# Substitutions in an antibody Fv against an HxlR family regulator

The target was a DNA-binding HxlR family transcriptional regulator from Rhodobacterales.

Target sequence: MFETRTTEKLAEAPALESIGDRWTLLIIWASLNGVTRFDDYQRHLGVARNILSTRLSRLVEQGILVKRPVHEGARRLEYRITPKGADLRIALTEIERWGAKWNGPSV

Starting Fv, numbered sequentially along each chain: VH: EVQLVQSGAEVKKPGSSVKVSCKASGGSFRNSAFSWVRQAPGQGLEWMGVIDVILGIASYAQKFQGRVTITADESTSTAYMELSSLRSEDTAVYYCAREDFDRDDSASWGQGTLVTVSS VL: NFMLTQPHSVSESPGKTVTISCTRSSGSIGATNVQWYQQRPGSAPTTVIYEDDERASGVPDRFSGSIDSSSNSASLTISGLKTEDEADYYCQSVDSSTDDVVFGGGTKLTVL

This is the structural model for those sequences.
Amino acid sequence: MFETRTTEKLAEAPALESIGDRWTLLIIWASLNGVTRFDDYQRHLGVARNILSTRLSRLVEQGILVKRPVHEGARRLEYRITPKGADLRIALTEIERWGAKWNGPSV
Amino acid sequence: EVQLVQSGAEVKKPGSSVKVSCKASGGSFRNSAFSWVRQAPGQGLEWMGVIDVILGIASYAQKFQGRVTITADESTSTAYMELSSLRSEDTAVYYCAREDFDRDDSASWGQGTLVTVSS
Amino acid sequence: NFMLTQPHSVSESPGKTVTISCTRSSGSIGATNVQWYQQRPGSAPTTVIYEDDERASGVPDRFSGSIDSSSNSASLTISGLKTEDEADYYCQSVDSSTDDVVFGGGTKLTVL
Repeated sequence: MFETRTTEKLAEAPALESIGDRWTLLIIWASLNGVTRFDDYQRHLGVARNILSTRLSRLVEQGILVKRPVHEGARRLEYRITPKGADLRIALTEIERWGAKWNGPSV
Repeated sequence: EVQLVQSGAEVKKPGSSVKVSCKASGGSFRNSAFSWVRQAPGQGLEWMGVIDVILGIASYAQKFQGRVTITADESTSTAYMELSSLRSEDTAVYYCAREDFDRDDSASWGQGTLVTVSS
Repeated sequence: NFMLTQPHSVSESPGKTVTISCTRSSGSIGATNVQWYQQRPGSAPTTVIYEDDERASGVPDRFSGSIDSSSNSASLTISGLKTEDEADYYCQSVDSSTDDVVFGGGTKLTVL
């Protein structure tokens, strides 16, 4: 086995570049916990509307969320997690476990 | 009951700086974002940037990057916008606008501050 | 940043309906929320529509917002026009590539 590309793997972190932003990760976590509406994201996360708008738009472009009517025929839209986005639950859960281990709750 | 009161009109020379204040009352200053928007005489609205008060992180419009600084002071419930290297085309009314994260509706706007840049 | 293009002016008689268009130059109008603001002479703007079609508190239901993906535009529709509706109207969206808030050029509504 002549694999010598360890440094190339370290230099390439496209997942971190695409979703490694504070707000993007928090939006995905909120979506995994059932948040679907723009105003609910803003209320739960405390984020300016322009930032929330751009992050939601990027997540839709990446196929992590989908924007759809709240029910058939509705004008109101919601953001729903896709199967691609739902696969991130394990990664986000491990990040939360890491935080609890090292930044620890008080005893 | 939410009110934003801005500092008074200013006359500035080209090349100088201006710092406009926006004092908030009512609501939660901390749980808010503050935007700055300007309007030249007879012209439309132009966004300059926003600050998230809790994080203390500001984002700036590409056009103003490097010339504008937006800050917030929780102890006085006041947001600030400073624009440097003033030119005559910076003559405008400068508005602050507040997004309260606990509300679903429109932002609150200050009364505006006229900044005149003339030699 | 993309541009949002609005007609410079529109006019209509009291009691009639007017529609103000807001066309996005590149990228989809539906990618980010569209807001609409009203500005009376000498006053600060106020929100009339947010999140594409939600009326701000105190705004009459004769104001409505809509999105048309086929024309890549948003519209503000005002029915039952009143003389008090005479104002400048601005659409606003966000460019997801820059985080910039983008305003349309504004439309002067005259009620004759």

All structures and effects on binding here came from a prediction model, so they are presumably reasonable estimates, but none was measured.

## Trial 1: VH D52→I

Grafting VH D52→I onto the starting design improved its predicted grip on the target. In CDR-H2, the aspartate had only grazed target W23, G46 and V47, whereas isoleucine packed against W23, V47 and A48. A branched hydrocarbon probably suited this nonpolar patch better than a loosely engaged carboxylate. VL D99 lost its packing with target I51, but the substitution was carried forward.

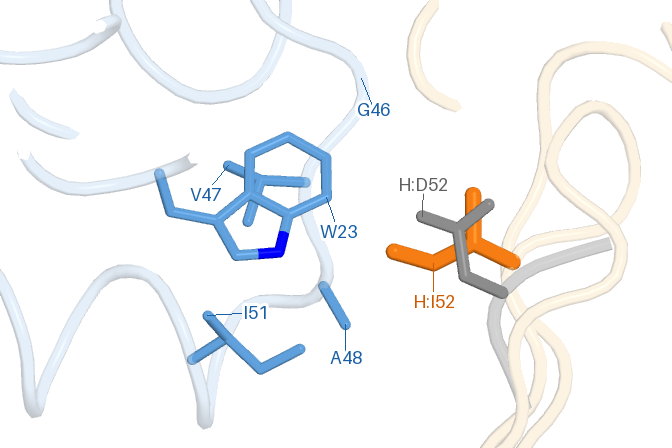
VH D52→I, with the old side chain in gray, the new one in orange, and target W23, G46, V47, A48 and I51 in blue. Each close-up shows one of several predicted models, with close polar atoms joined by dashes; the description keeps to bonds found in a majority of the models.

## Trial 2: VL A31→S, E51→R and D53→P

The modelled grip of the VL A31→S, E51→R and D53→P variant loosened, and it was dropped. VL position 31 kept its backbone hydrogen bond to target S57. VL R51 turned a repulsion with target D39 into a salt bridge but came near the like charge of target R37. VL P53 merely rested against target R75, where aspartate had formed a salt bridge. Those costs may have outweighed the gains, though no substitution was tested alone.

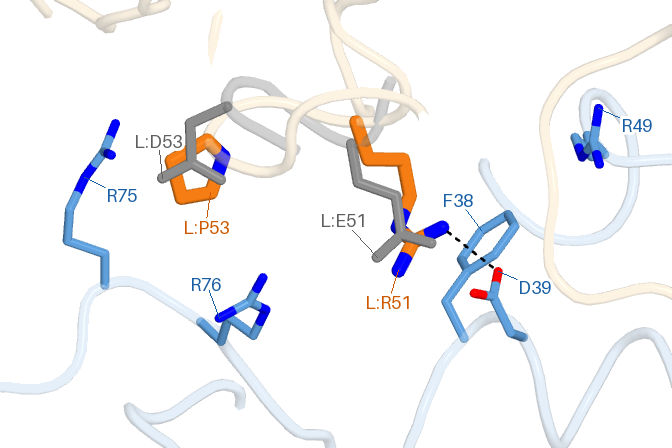
VL E51→R and D53→P with target F38, D39, R49, R75 and R76.

## Trial 3: VH F101→H

Introduced into the binder, VH F101→H severely compromised predicted affinity and was not kept. Like phenylalanine, this CDR-H3 histidine lay against target Q42, G46 and V47, and it added hydrogen bonds to the backbone of the last two. The contacts therefore did not explain the loss. A larger, less polar ring may simply be better to bury against this loop.

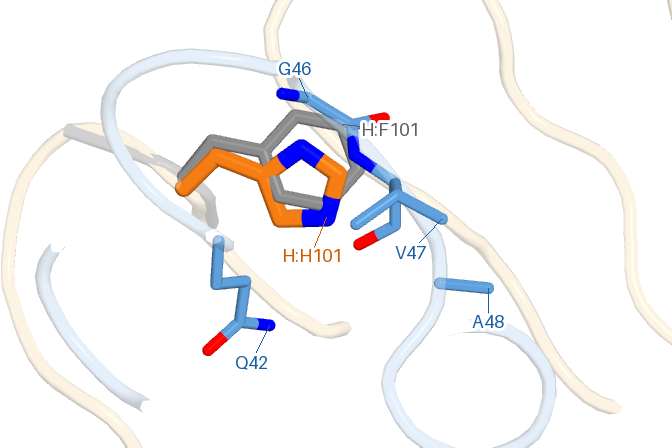
VH F101→H with target Q42, G46, V47 and A48.

## Trial 4: VL Y50→Q

With VL Y50→Q on the binder, computed affinity roughly matched that of the best design so far. Either side chain at this framework position only brushed target D39 and R49, so there was probably little to gain or lose. Tyrosine stayed.

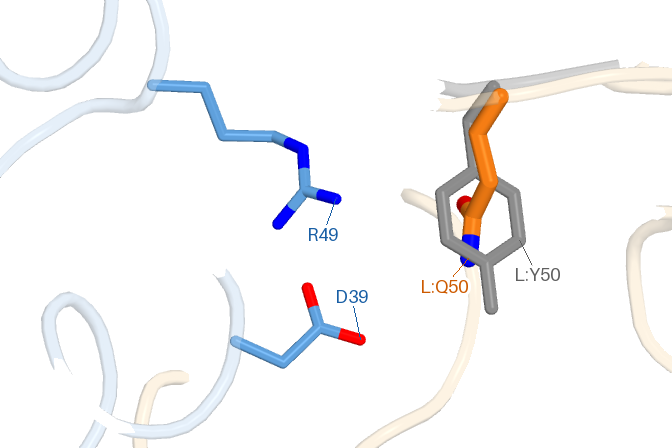
VL Y50→Q with target D39 and R49.

## Trial 5: VH I52→D and D104→P, VL T32→G and N33→P

Predicted binding after VH I52→D and D104→P with VL T32→G and N33→P was far worse than that of the best design so far. Previously, VH I52 had covered the nonpolar patch and VH D104 had sat near the like charge of target D39. In CDR-L1, VL T32 had leaned on target S53, with VL N33 making only light contact. The variant could not be placed reliably and was dropped. Adjacent glycine and proline may have distorted CDR-L1, but the cause was not isolated.

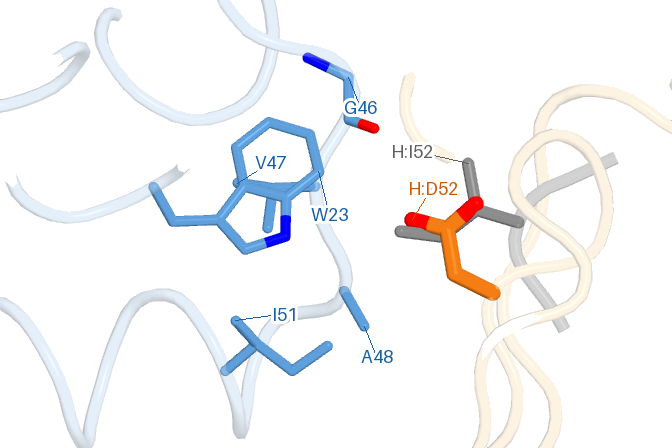
VH I52→D with target W23, G46, V47, A48 and I51.

## Trial 6: VL D53→M, E54→D and D99→T

Grafting VL D53→M, E54→D and D99→T onto the best design so far greatly loosened its predicted grip. All three acids had formed salt bridges: VL D53 with target R75, VL E54 with target R76, and VL D99 with target R55 and R58. Removing two charges and shortening the other plausibly spoiled the match to these arginines, although the new complex was too uncertain to confirm it. None was kept.

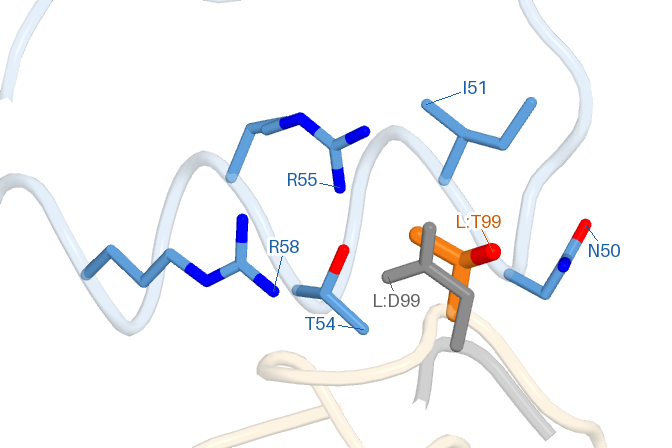
VL D99→T, overlaid on the earlier pose, with target N50, I51, T54, R55 and R58.

## Trial 7: VH I52→F and E99→M, VL E51→N

The expected grip of the variant with VH I52→F, VH E99→M and VL E51→N loosened sharply, and it was discarded. VH E99 had hydrogen-bonded to target Q42 and the backbone of target R49, a role methionine is ill suited to fill. Phenylalanine also added bulk at the nonpolar patch, and asparagine shortened the side chain beside target F38. With no dependable arrangement of the complex, these effects could not be separated.

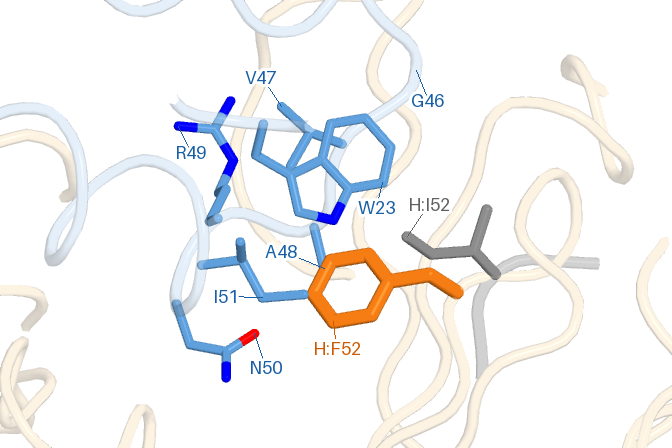
VH I52→F, overlaid on the earlier pose, with target W23 and G46 through I51.

## Trial 8: VH E99→D and D105→E, VL S97→K and D99→E

Introduced together, VH E99→D and D105→E with VL S97→K and D99→E compromised predicted affinity and were not kept. VH D99 still bonded to target Q42 and formed a salt bridge with target R49, but lost the bond to that arginine's backbone. VH position 105 also lost its backbone hydrogen bond to target R49. VL E99 kept the salt bridge with target R55, but not the one with R58 or the hydrogen bond to T54. VL K97 found no lasting partner. Since all three acids kept their charge, side-chain length may have mattered.

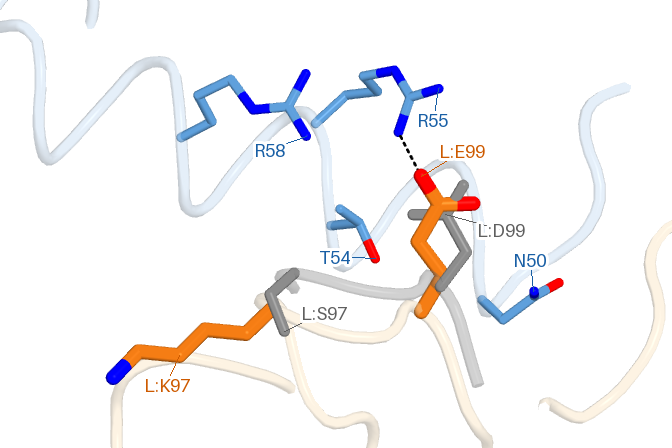
VL D99→E and S97→K with target N50, T54, R55 and R58.

## Trial 9: VH E99→Q, F101→R and D105→E

With VH E99→Q, F101→R and D105→E on the binder, computed affinity fell far below that of the best design so far. The original CDR-H3 residues had together engaged target Q42, G46, V47 and R49, but the variant had no trustworthy placement. Losing the aromatic ring and making the loop more positive near target arginines were both plausible causes. The set was dropped.

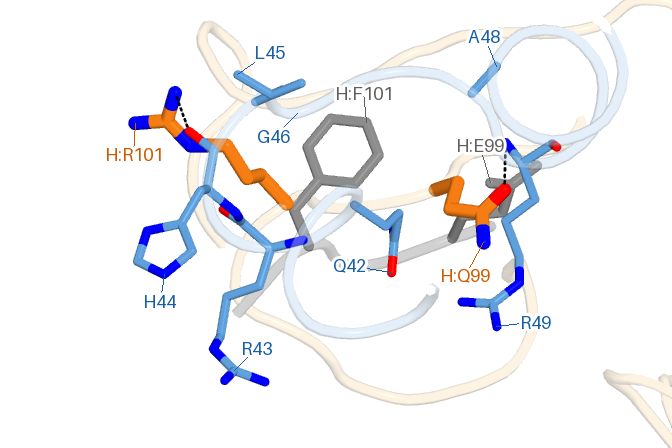
VH F101→R and E99→Q with target Q42 through G46, A48 and R49.

## Trial 10: VL D99→Q

Modelled binding after VL D99→Q was worse than that of the best design so far. This CDR-L3 aspartate had formed salt bridges with target R55 and R58 and hydrogen bonds to target N50 and T54. Glutamine offered only packing against target T54 and a hydrogen bond to R55. A new bond from VL S96 to target S57 did not make up the difference, suggesting that the arginine pair favored a negative partner. Aspartate stayed.

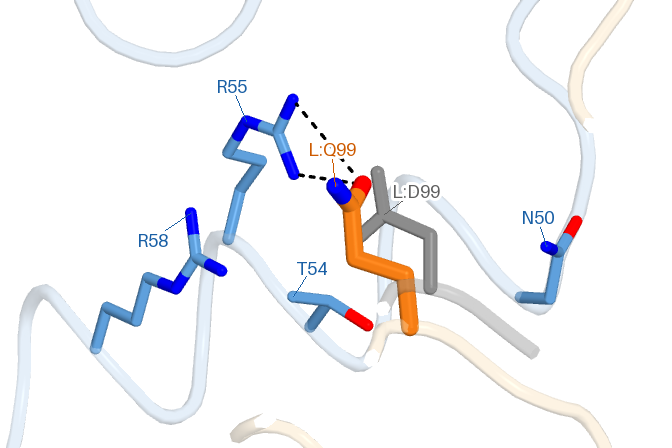
VL D99→Q with target N50, T54, R55 and R58.

## Trial 11: VH D105→K, VL E51→K, D53→Y and D95→Q

Grafting VH D105→K with VL E51→K, D53→Y and D95→Q onto the best design so far greatly loosened its predicted grip. VH D105 had bonded to target R49, VL E51 had touched target F38, and VL D53 had paired with target R75, while VL D95 was peripheral. Trading four acids for two lysines and two neutral residues probably suited this arginine-rich surface poorly. The new contacts could not be established, and the variant was discarded.

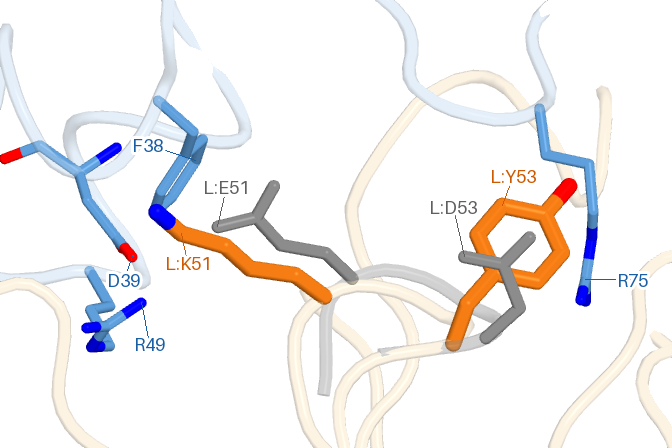
VL E51→K and D53→Y, overlaid on the earlier pose, with target F38, D39, R49 and R75.

## Trial 12: VH L55→Y and D104→P, VL T32→V

The predicted grip of the variant with VH L55→Y, VH D104→P and VL T32→V tightened, and all three were carried forward. VH Y55 gave up leucine's contact with target R22, stayed against W23 and added a hydrogen bond to the backbone of target L45. VH P104 packed against target D39, ending the meeting of two acids. VL V32 rested on target S53 as threonine had. Either the new bond or the relieved repulsion could have helped, but neither was isolated.

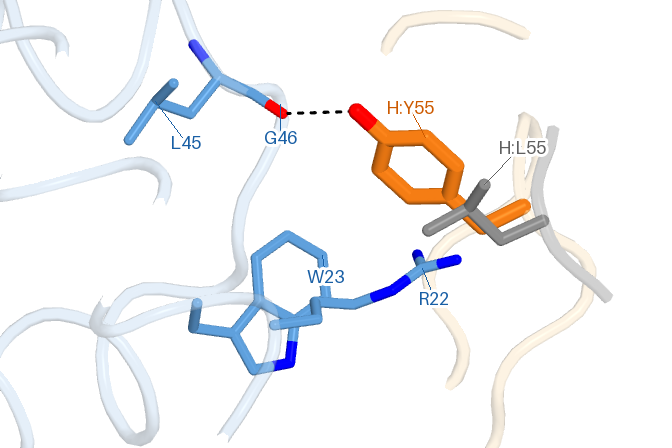
VH L55→Y with target R22, W23, L45 and G46.

## Trial 13: VH F101→D, VL E51→N, S96→Q and D99→Y

Introduced into the binder, VH F101→D with VL E51→N, S96→Q and D99→Y severely compromised expected affinity. The set removed the ring covering target G46 and V47, along with the acids then bridging from VL E51 to target R49 and from VL D99 to target R55. VL S96 had bonded to target R58 through its backbone. The loss was consistent with trials 3 and 10, though no reliable complex emerged. None was kept.

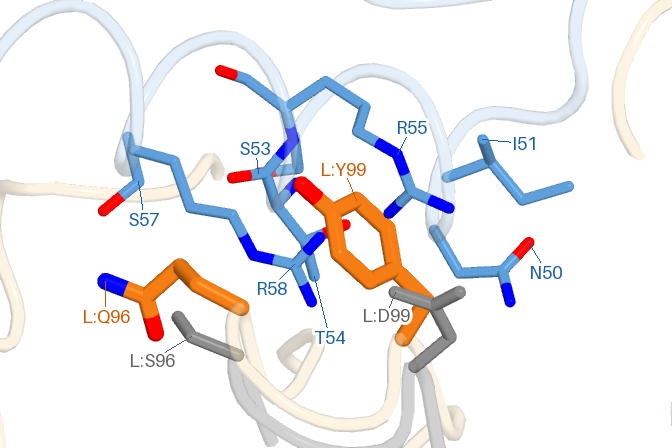
VL D99→Y and S96→Q, overlaid on the earlier pose, with target N50, T54, R55 and R58.

## Trial 14: VH I52→D

With VH I52→D on the binder, predicted affinity roughly matched that of the best design so far, which kept its isoleucine. The restored aspartate lost the packing against target W23, but this time it lay against V47 and hydrogen-bonded to the backbone of A48. That bond, absent from the starting design, may explain why aspartate now equalled isoleucine after trailing it in trial 1.

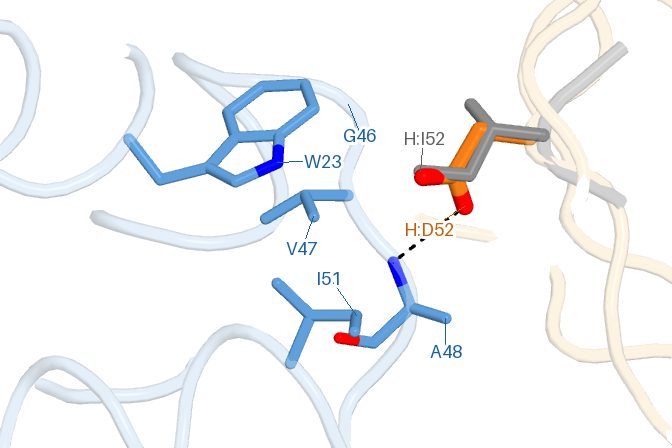
VH I52→D with target W23, G46, V47, A48 and I51.

## Trial 15: VH I52→D and F101→Y, VL V94→A and S96→A

Computed binding after VH I52→D and F101→Y with VL V94→A and S96→A was better than that of the best design so far, and all four were carried forward. VH Y101 preserved the ring's packing and added a hydrogen bond to the backbone of target G46, while VH D52 behaved as in trial 14. VL A94 largely withdrew from target N50 and T54, and VL A96 kept the backbone bond to target R58. Nearby, VH D102 reached target R43 and the VL S97 backbone bonded to target R58. As VH I52→D alone had been neutral, the gain probably involved one or more of the other three.

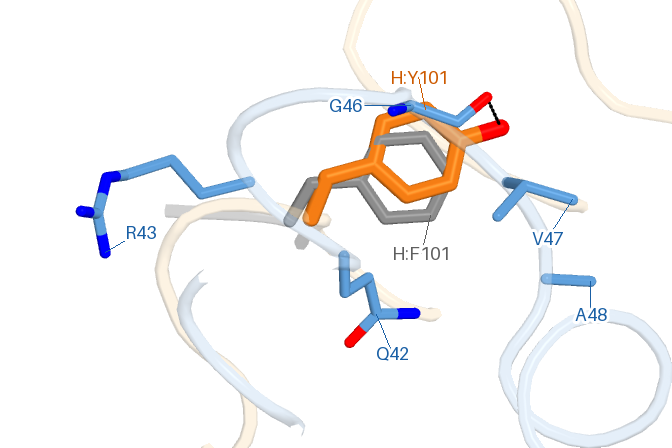
VH F101→Y with target Q42, R43, G46, V47 and A48.

## Trial 16: VH Y55→T and P104→Y, VL Q35→E and S97→D

Grafting VH Y55→T and P104→Y with VL Q35→E and S97→D onto the best design so far loosened its predicted grip. VH T55 no longer reached target W23 or L45, and VH Y104 lacked proline's backbone bond to target R49. VH D52 and Y101 also lost their bonds to the target backbone. VL E35 gained a salt bridge with target R49 and VL D97 kept its backbone bond to target R58, but these apparently did not offset the losses. The set was dropped.

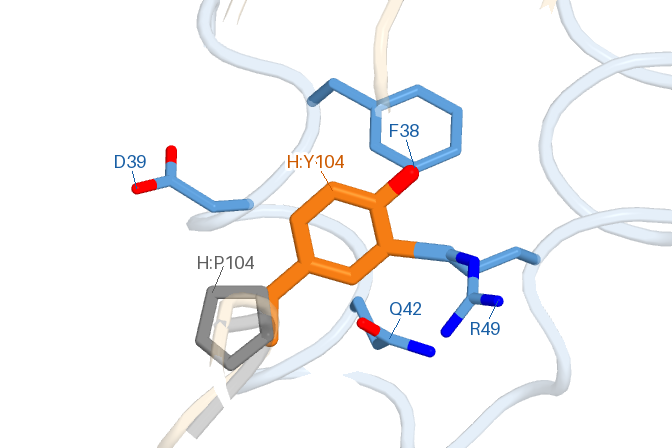
VH P104→Y with target F38, D39, Q42 and R49.

## The resulting design and the target's preferences

The best design overall came from trial 15 and was predicted to bind far better than the start. It differed by VH L55→Y, F101→Y and D104→P and by VL T32→V, V94→A and S96→A.

Final sequence: VH: EVQLVQSGAEVKKPGSSVKVSCKASGGSFRNSAFSWVRQAPGQGLEWMGVIDVIYGIASYAQKFQGRVTITADESTSTAYMELSSLRSEDTAVYYCAREDYDRPDSASWGQGTLVTVSS VL: NFMLTQPHSVSESPGKTVTISCTRSSGSIGAVNVQWYQQRPGSAPTTVIYEDDERASGVPDRFSGSIDSSSNSASLTISGLKTEDEADYYCQSADASTDDVVFGGGTKLTVL

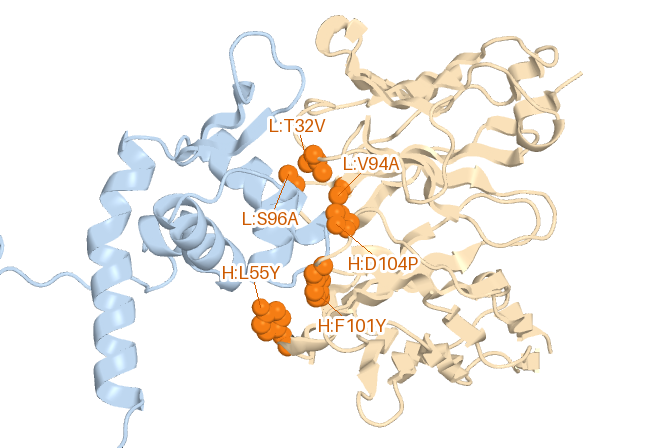
The whole final complex, with the target in pale blue, the binder in pale orange and side chains that differ from the start as orange spheres.

The predictions favored phenylalanine or tyrosine at VH 101, against target Q42, G46 and V47, and aspartate at VL 99, facing target R55 and R58. Single substitutions showed that both positions mattered. VH 52 accepted isoleucine for packing, or aspartate when it could bond to the target backbone.

On the weaker evidence of combined substitutions, the predictions also favored glutamate at VH 99 beside target Q42 and R49, tyrosine at VH 55 against target W23, proline at VH 104 beside target D39, and acids in CDR-L2 near target R75 and R76. They disfavored histidine or charged residues at VH 101, changes to the length or charge of the acid at position 99 of either chain, and added positive charge against this arginine-rich surface.